Side-chain swaps in a minibinder against acetolactate synthase

The target is acetolactate synthase from Roseobacteraceae, possibly a single domain of it: MAAQELQPISVPSGLEIALADVMLEEEAGIARFRFVSPALSGEDGLTFAEVADDLMWLCQGLVRPALEQQAWTSAQVVLSVSDQPTEFGIYDPNVVQYFQPFRLDGDECRWEDL

The starting binder has 70 residues: MKTIIEELLEEFQPELEKLLRESDDPKAGLKTVVKKILKRAGGSESPDEVFSFKLQAKRRFKERMKELNQ

Backbone model:
């Protein structure tokens, strides 16, 4: 049985990252983009601060345009990045995962402090 | 069927209403109540559920603030 392959994303930083899942929750008004980057794992794994600019780049360059193409109207967007694929809603203490909410404001993504 | 977090949010509604009416810093108060709820829930919730709860609690609190400031 063949495993599903993640499509790599060519980010300017060269970070190894791929989009694993997109969840559009109309009732909650939240669009979730779930990324995977093995660079987060290990003794020298990257921290959230080290990937934060990549998350903004992904929001502005990939996520916002994709949502516009889907005619999505809610402003709340959440990007997450984990060191390995995860199932939504399942707790795995061996997974490193970070979340960054954004709000769509016109043609921009804005940082949202939670 | 309500989740334990949803049940706890209902339990804390009087404290949240008091924050909206009386606090000098209602956003900081909300963060404190959210921490209390998550601690009472026991730490079994996934990171996705915790983060979703925080987003929705913030949204509902802001909507309520607008209603009271009309």
């Amino acid at each position: 049985m063949a495993a599903q392959e993640l499509q790599p994303i060519s980010v300017p930083s060269g970070l190894e990252i791929a989009l694993a899942d997109v969840m559009l929750e109309e009732e909650a008004g939240i669009a979730r983009f779930r990324f995977v980057s093995p660079a987060l794992s290990g003794e020298d794994g990257l921290t959230f601060a080290e990937v934060a600019d990549d998350l903004m780049w992904l929001c502005q360059g990939l996520v916002r345009p994709a949502l516009e193409q889907q005619a999505w109207t809610s402003a709340q967007v959440v990007l997450s990045v984990s060191d390995q694929p995860t199932e939504f809603g399942i707790y795995d203490p061996n997974v490193v995962q970070y979340f960054q909410p954004f709000r769509l404001d016109g043609d921009e993504c804005r940082w949202e402090d939670l | 069927m309500k989740t334990i977090i949803e049940e706890l949010l209902e339990e804390f509604q009087p404290e949240l209403e008091k924050l909206l009416r009386e606090s000098d810093d209602p956003k900081a108060g909300l963060k404190t109540v959210v921490k209390k709820i998550l601690k009472r829930a026991g730490g079994s919730e996934s990171p996705d559920e915790v983060f979703s709860f925080k987003l929705q609690a913030k949204r509902r609190f802001k909507e309520r603030m607008k209603e009271l400031n009309q």

Every verdict on binding comes from a prediction of the interface, so structures and outcomes alike are computed rather than measured.

What does P47Y/D48W, in the binder's third helix, do to the starting design? Predicted affinity falls. Neither version can be placed reliably on the target, so no contacts explain the cost of these two aromatic side chains. The starting design remains the parent sequence, the best so far and the basis for the next round.

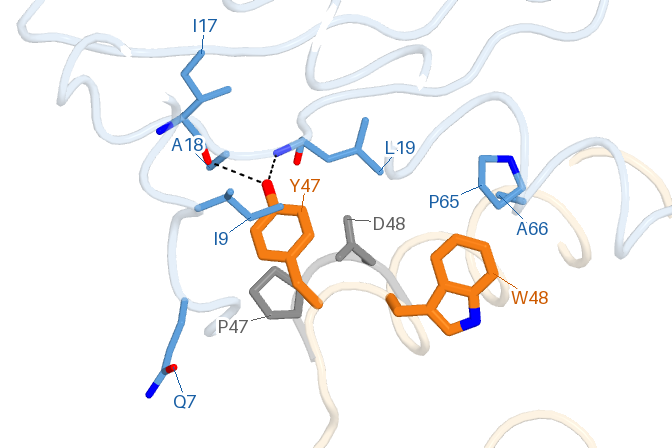
P47Y/D48W is shown near target L19, P65 and A66, with the old binder laid onto the new pose, old side chains gray, new ones orange and target residues blue. Each close-up shows one of several predicted models, with close polar atoms joined by dashes; the text follows the consensus of the predictions, so the two can differ.

How does F51I, in the same helix, fare? It is predicted to strengthen binding. The binder previously had no dependable position, but now I51 rests against V78 and F99 on the target's strands. This hydrophobic patch may accommodate a compact aliphatic side chain more easily than an aromatic ring. F51I is carried forward.

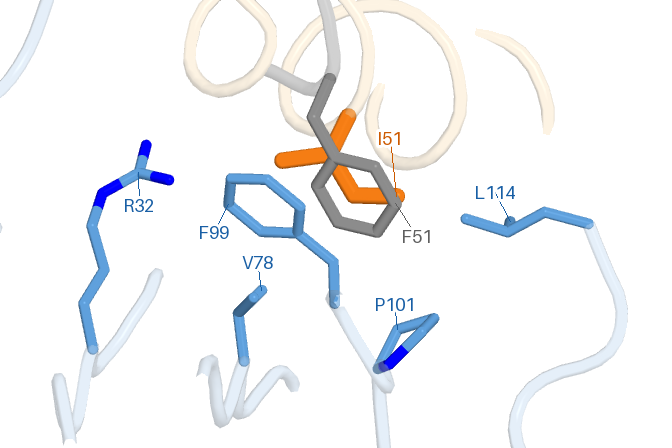
F51I is shown with target V78, F99 and P101.

What follows when K62E reverses a charge farther along helix 3? Predicted affinity rises. K62 had no consistent partner, whereas E62 forms a salt bridge with target R103, which probably outweighs its closeness to the negative target E112. Elsewhere, binder R59 meets target Q76, and binder K58 comes near the like-charged R103. The swap joins the parent sequence.

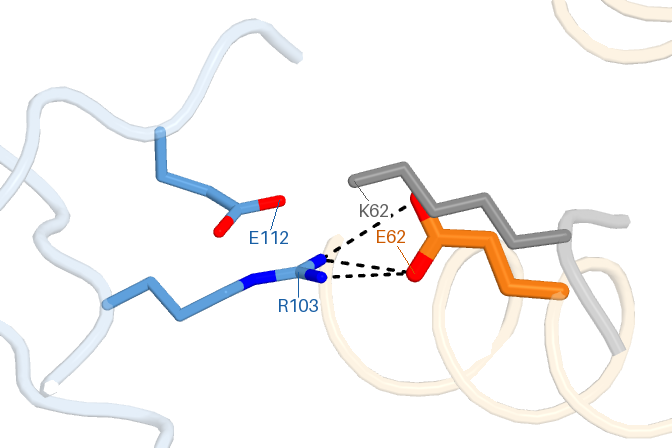
K62E is shown with target R103 and E112.

How does S52E/K58R, both in helix 3, compare with the parent sequence? It comes out behind in the prediction. Binder S52 hydrogen-bonded to target R32; E52 makes a salt bridge there but also approaches the negative target E25. Binder R58 keeps the hydrogen bond to the target's D113 backbone and touches L114, yet loses lysine's packing and salt bridge with E112. Binder L55 and R59 also lose contacts with target Q76. Either swap could be responsible, and neither is kept.

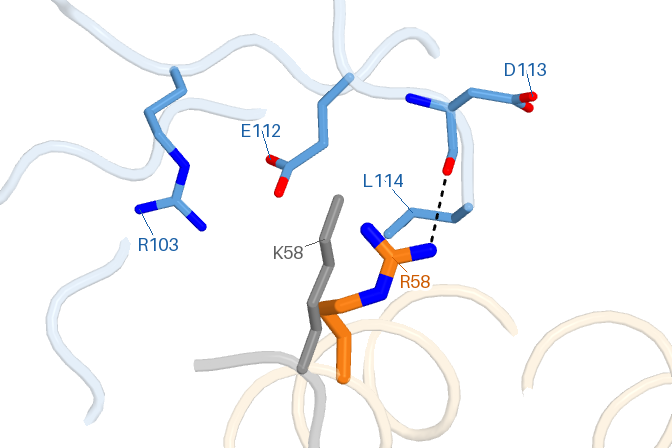
K58R is shown with target R103, E112, D113 and L114.

What comes of E45L/I51L, which alters a binder loop and helix 3 together? The pair is a far better predicted binder and becomes the parent sequence. L51 keeps isoleucine's contacts with target V78 and F99 and also reaches P101. Binder E49 and Q56 now lie against target G89 and A28, respectively, although binder E6 nears the like-charged target E27. Position 45 has no steady contact before or after, so a closer fit at 51 is the likelier explanation, but this round does not separate the swaps.

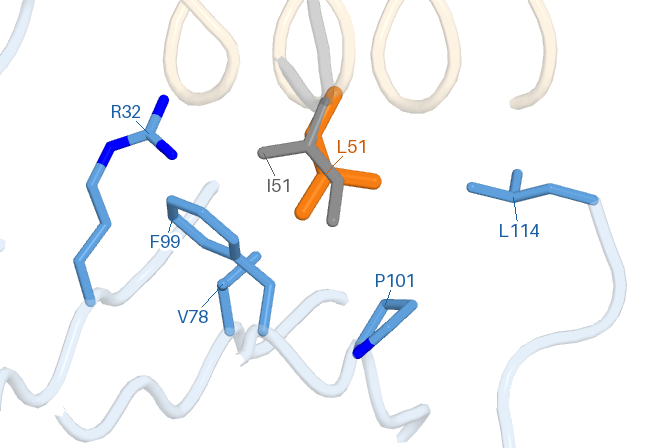
I51L is shown with target V78, F99 and P101.

What happens when S52L puts a hydrophobic side chain in place of the helix 3 serine? Predicted affinity falls sharply. The hydrogen bond to target R32 disappears, and leucine only grazes target I30, R32 and F88. Binder S46 and E49 also lose contacts with target G89. The swap seems to surrender a polar interaction for little packing, so S52 stays.

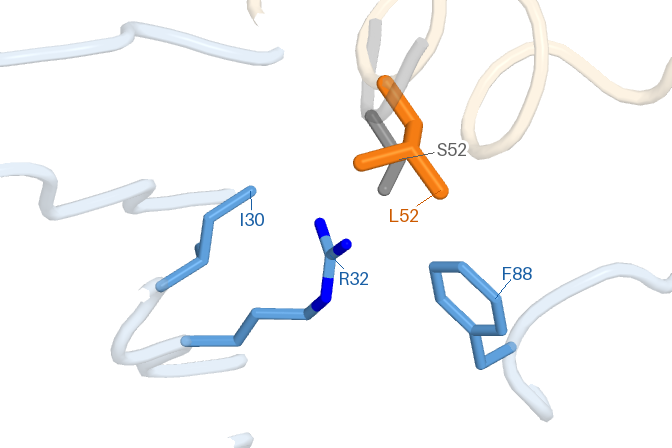
S52L is shown with target I30, R32 and F88.

How does the charge reversal R59E in helix 3 turn out? It is predicted to be deleterious. Arginine donated hydrogen bonds to the backbone of target loop residues E27 and A28. Glutamate cannot do this and instead pairs with target R103, while binder E49 slips off target G89. The new salt bridge apparently fails to repay those losses, and R59 is retained.

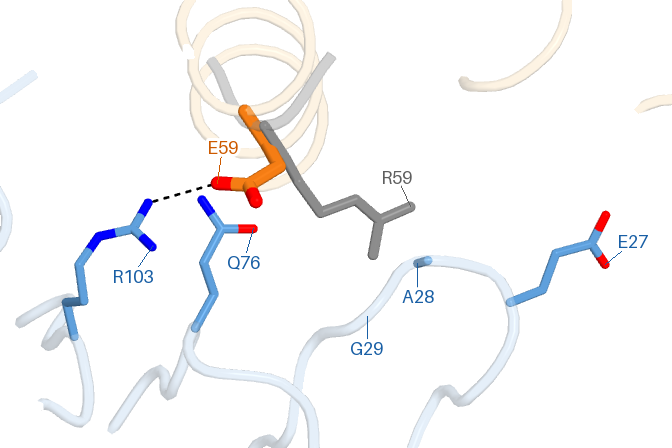
R59E is shown with target E27, A28 and R103.

What is the effect of L55F, in the middle of helix 3? It is predicted to weaken binding greatly. Leucine sat among target I30, Q76, E112 and L114, with a backbone hydrogen bond to Q76. Phenylalanine keeps all but the E112 contact and adds target V77, V78 and P101, but binder L51 loses both V78 and P101. The ring may be crowding its neighbor off that patch. The parent sequence keeps L55.

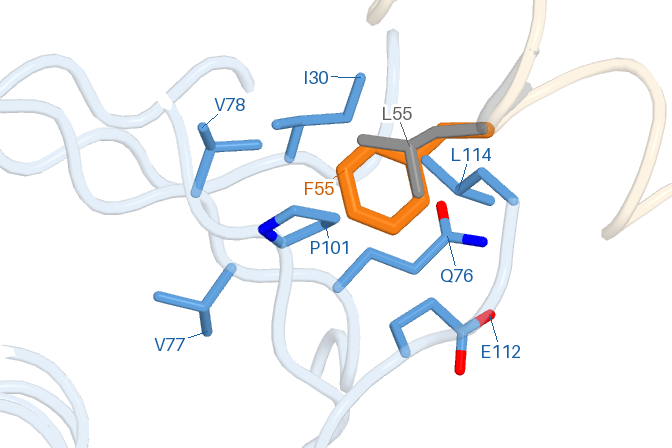
L55F is shown with target I30, Q76, V78 and P101.

Where does the helix 3 pair D48M/L55W stand? It comes out far behind in the prediction and is dropped. Binder D48 formed a salt bridge with target R34, lay against F88 and F99, and hydrogen-bonded to the G89 backbone. The variant has no reliable placement. Losing that charge and forcing a large ring into leucine's place are both plausible causes.

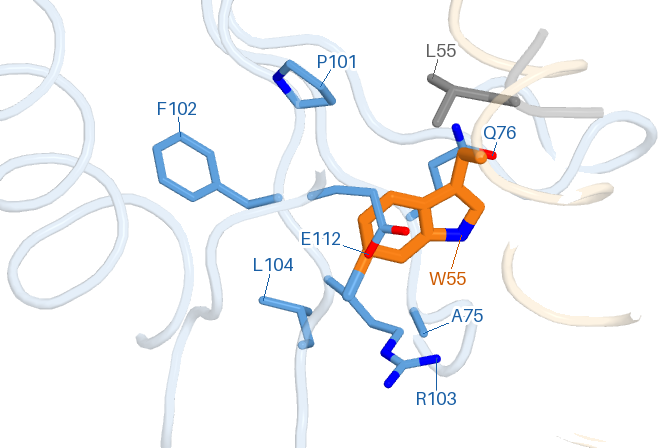
L55W is shown with target Q76, P101, R103 and E112.

What does D48A do on its own? Predicted affinity falls steeply, and the binder's position becomes uncertain. Alanine suits a helix but has no carboxylate to pair with target R34 or accept a hydrogen bond from the G89 backbone. This single swap suggests that D48 anchors the start of helix 3 to the target, and the aspartate stays.

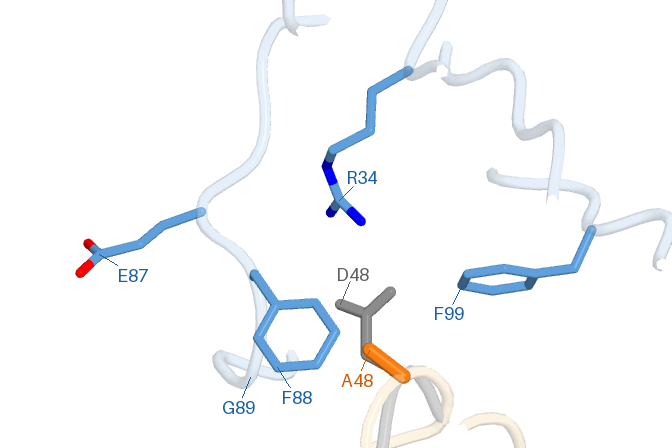
D48A, laid onto the parent's pose, is shown with target R34, F88, G89 and F99.

How does the binder respond to S52T in helix 3? The swap is predicted to be neutral. Threonine keeps a hydroxyl and the hydrogen bond to target R32, which probably explains why it is tolerated where leucine is not. Other contacts shift both ways: binder K31 gains a salt bridge with target D113, for example, while binder L55 leaves target E112. The parent sequence is unchanged.

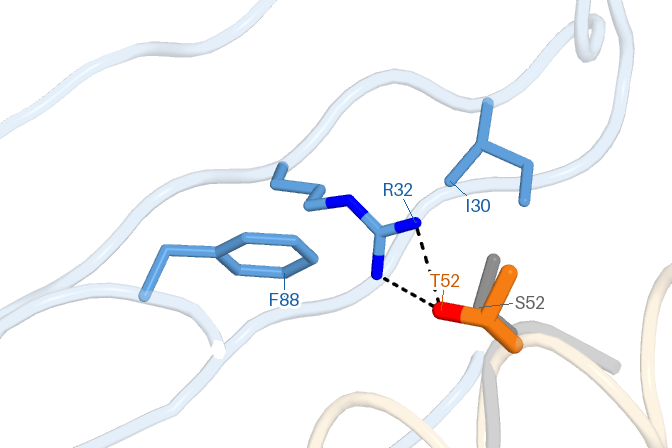
S52T is shown with target I30, R32 and F88.

What results when L51E introduces a charge into helix 3? The variant is a much poorer predicted binder. Of leucine's target partners, V78, F99 and P101, glutamate retains only F99. A carboxylate is costly to remove from water, and this nonpolar patch presumably offers little in return. Binder L55 picks up V78, but that does not rescue the design, so L51 remains.

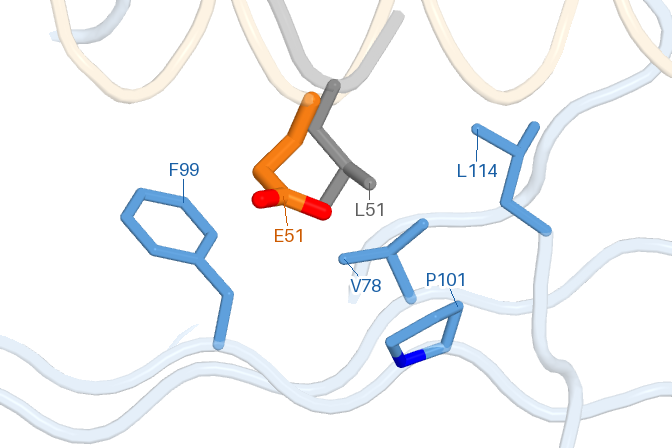
L51E is shown with target V78, F99 and P101.

What about K54S, one helical turn farther on? It is predicted to be strongly deleterious and is not kept. Lysine leaned against target L114, whereas the serine variant has no trustworthy binding arrangement. Lysine's long hydrocarbon stem may supply packing that serine cannot, although this contact alone hardly explains so large an effect.

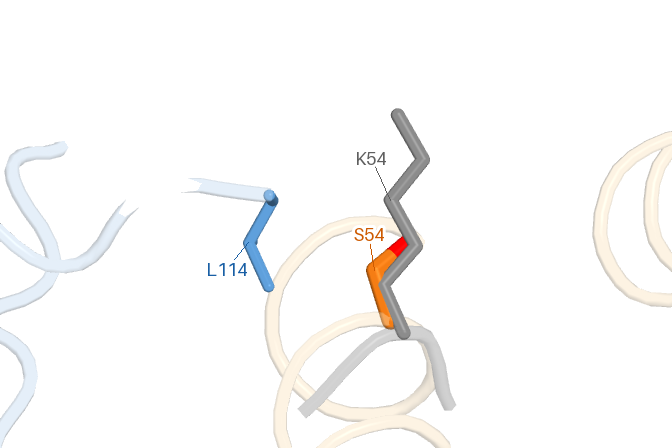
K54S, laid onto the parent's pose, is shown with target L114.

How does D48L/Q56I, which makes helix 3 more hydrophobic, perform? Predicted affinity falls a long way. In the parent sequence, D48 pairs with target R34 and Q56 rests on target A28 and I30; the variant cannot be positioned with confidence. Given D48A, losing the aspartate could be enough, which leaves the effect of Q56I unknown. Both swaps are set aside.

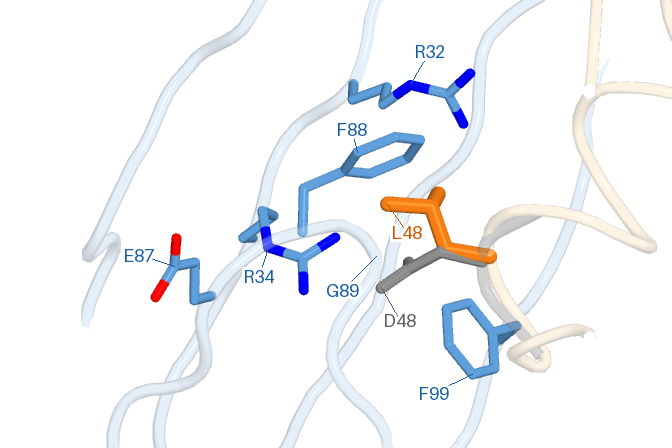
D48L, laid onto the parent's pose, is shown with target R34, F88, G89 and F99.

What changes when L55I exchanges the helix 3 leucine for its isomer? The swap is predicted to weaken binding. Isoleucine still touches target I30, Q76 and L114, but the E112 contact and the backbone hydrogen bond to Q76 are gone, and binder L51 loses target P101. Branching nearer the backbone seems to fit less well, even at equal size. Leucine is retained.

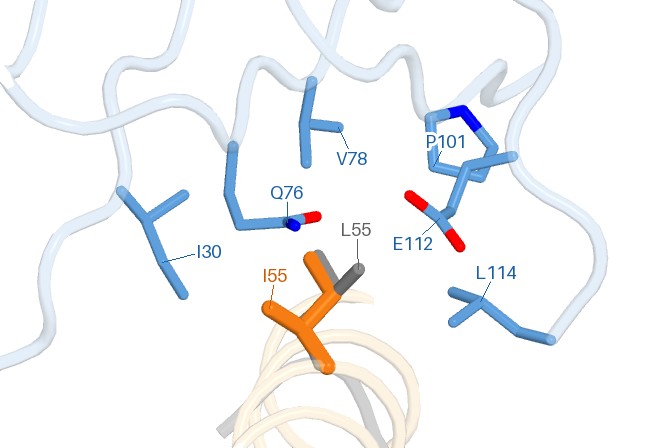
L55I is shown with target I30, Q76, E112 and L114.

Where does L51A, in helix 3, land against the parent sequence? It finishes far behind in the prediction, with no dependable placement on the target. A methyl group is probably too short to span target V78, F99 and P101 as leucine does. Together with L51E, this suggests that the position needs both reach and nonpolar character. L51 stays.

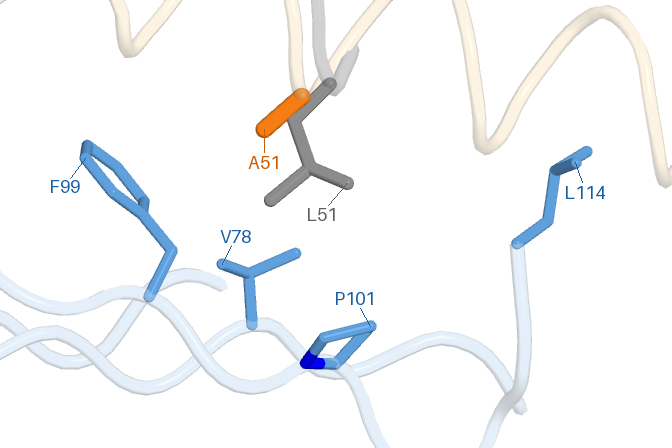
L51A is shown with target V78, F99 and P101.

What is the outcome of S46Y/L55Q, in helix 3 and the loop before it? The pair is predicted to be highly deleterious and is discarded. Binder S46 nestled against target G89 and hydrogen-bonded to its backbone, while binder L55 touched nonpolar target residues including I30 and L114. The variant's placement is uncertain. Tyrosine may be too bulky, or glutamine too polar, but the round cannot distinguish these causes.

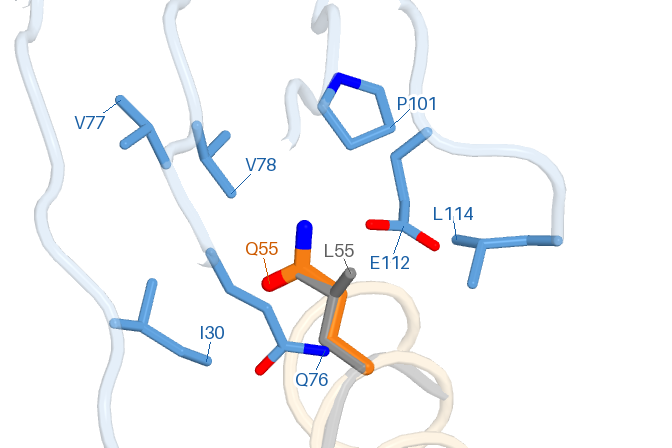
L55Q, laid onto the parent's pose, is shown with target I30, Q76 and L114.

How does the helix 3 pair E49Q/R59Y fare? It is a poorer predicted binder. Binder E49 lay against target G89, which Q49 only brushes. Y59 gives up arginine's hydrogen bonds to the target's E27 and A28 backbone and scarcely reaches Q76. A new salt bridge between binder K31 and target D113 apparently does not compensate. Either swap may contribute, and neither is carried forward.

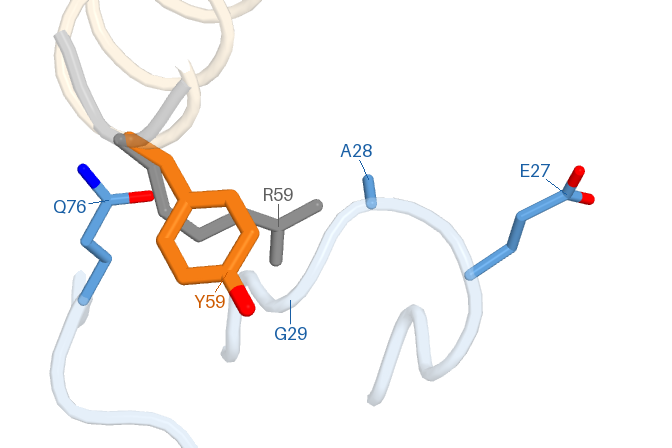
R59Y is shown with target E27, A28 and Q76.

The best design overall carries E45L/F51L/K62E relative to the start and is a far better predicted binder: MKTIIEELLEEFQPELEKLLRESDDPKAGLKTVVKKILKRAGGSLSPDEVLSFKLQAKRRFEERMKELNQ

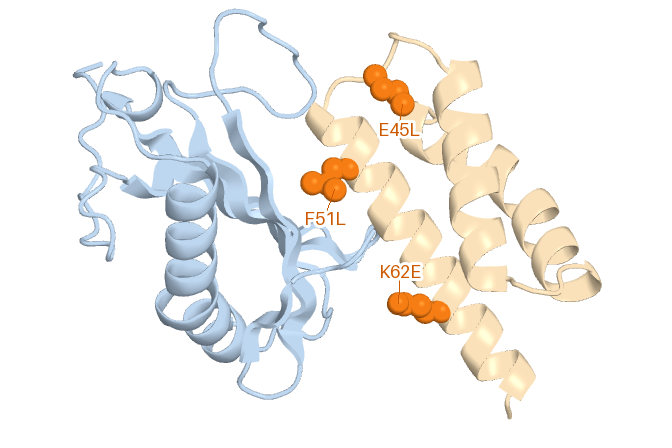
The whole final complex is shown with the target pale blue, the binder pale orange and the side chains of E45L/F51L/K62E as orange spheres.

Against this target, the predictions favor a helix with a hydrophobic center and polar contacts around it. At the center, binder L51 covers target V78, F99 and P101, and binder L55 fits among target I30, Q76, E112 and L114. The best design has leucine at both. Phenylalanine, alanine and glutamate fare poorly at 51, and phenylalanine and even isoleucine fall short at 55.

Around that center, the predictions favor aspartate at binder position 48 for target R34 and the G89 backbone, and a small hydroxyl side chain, serine or threonine, at 52 for target R32. They also prefer the long lysine at 54 beside target L114, arginine at 59 for the backbone of target E27 and A28, and glutamate at 62 for target R103. Binder S46, P47, E49, Q56 and K58 add modelled contacts, though no swap isolates their value. The changes to avoid are replacing the polar anchors with hydrophobic residues, crowding or shrinking the central leucines, and gaining a salt bridge at the expense of existing hydrogen bonds.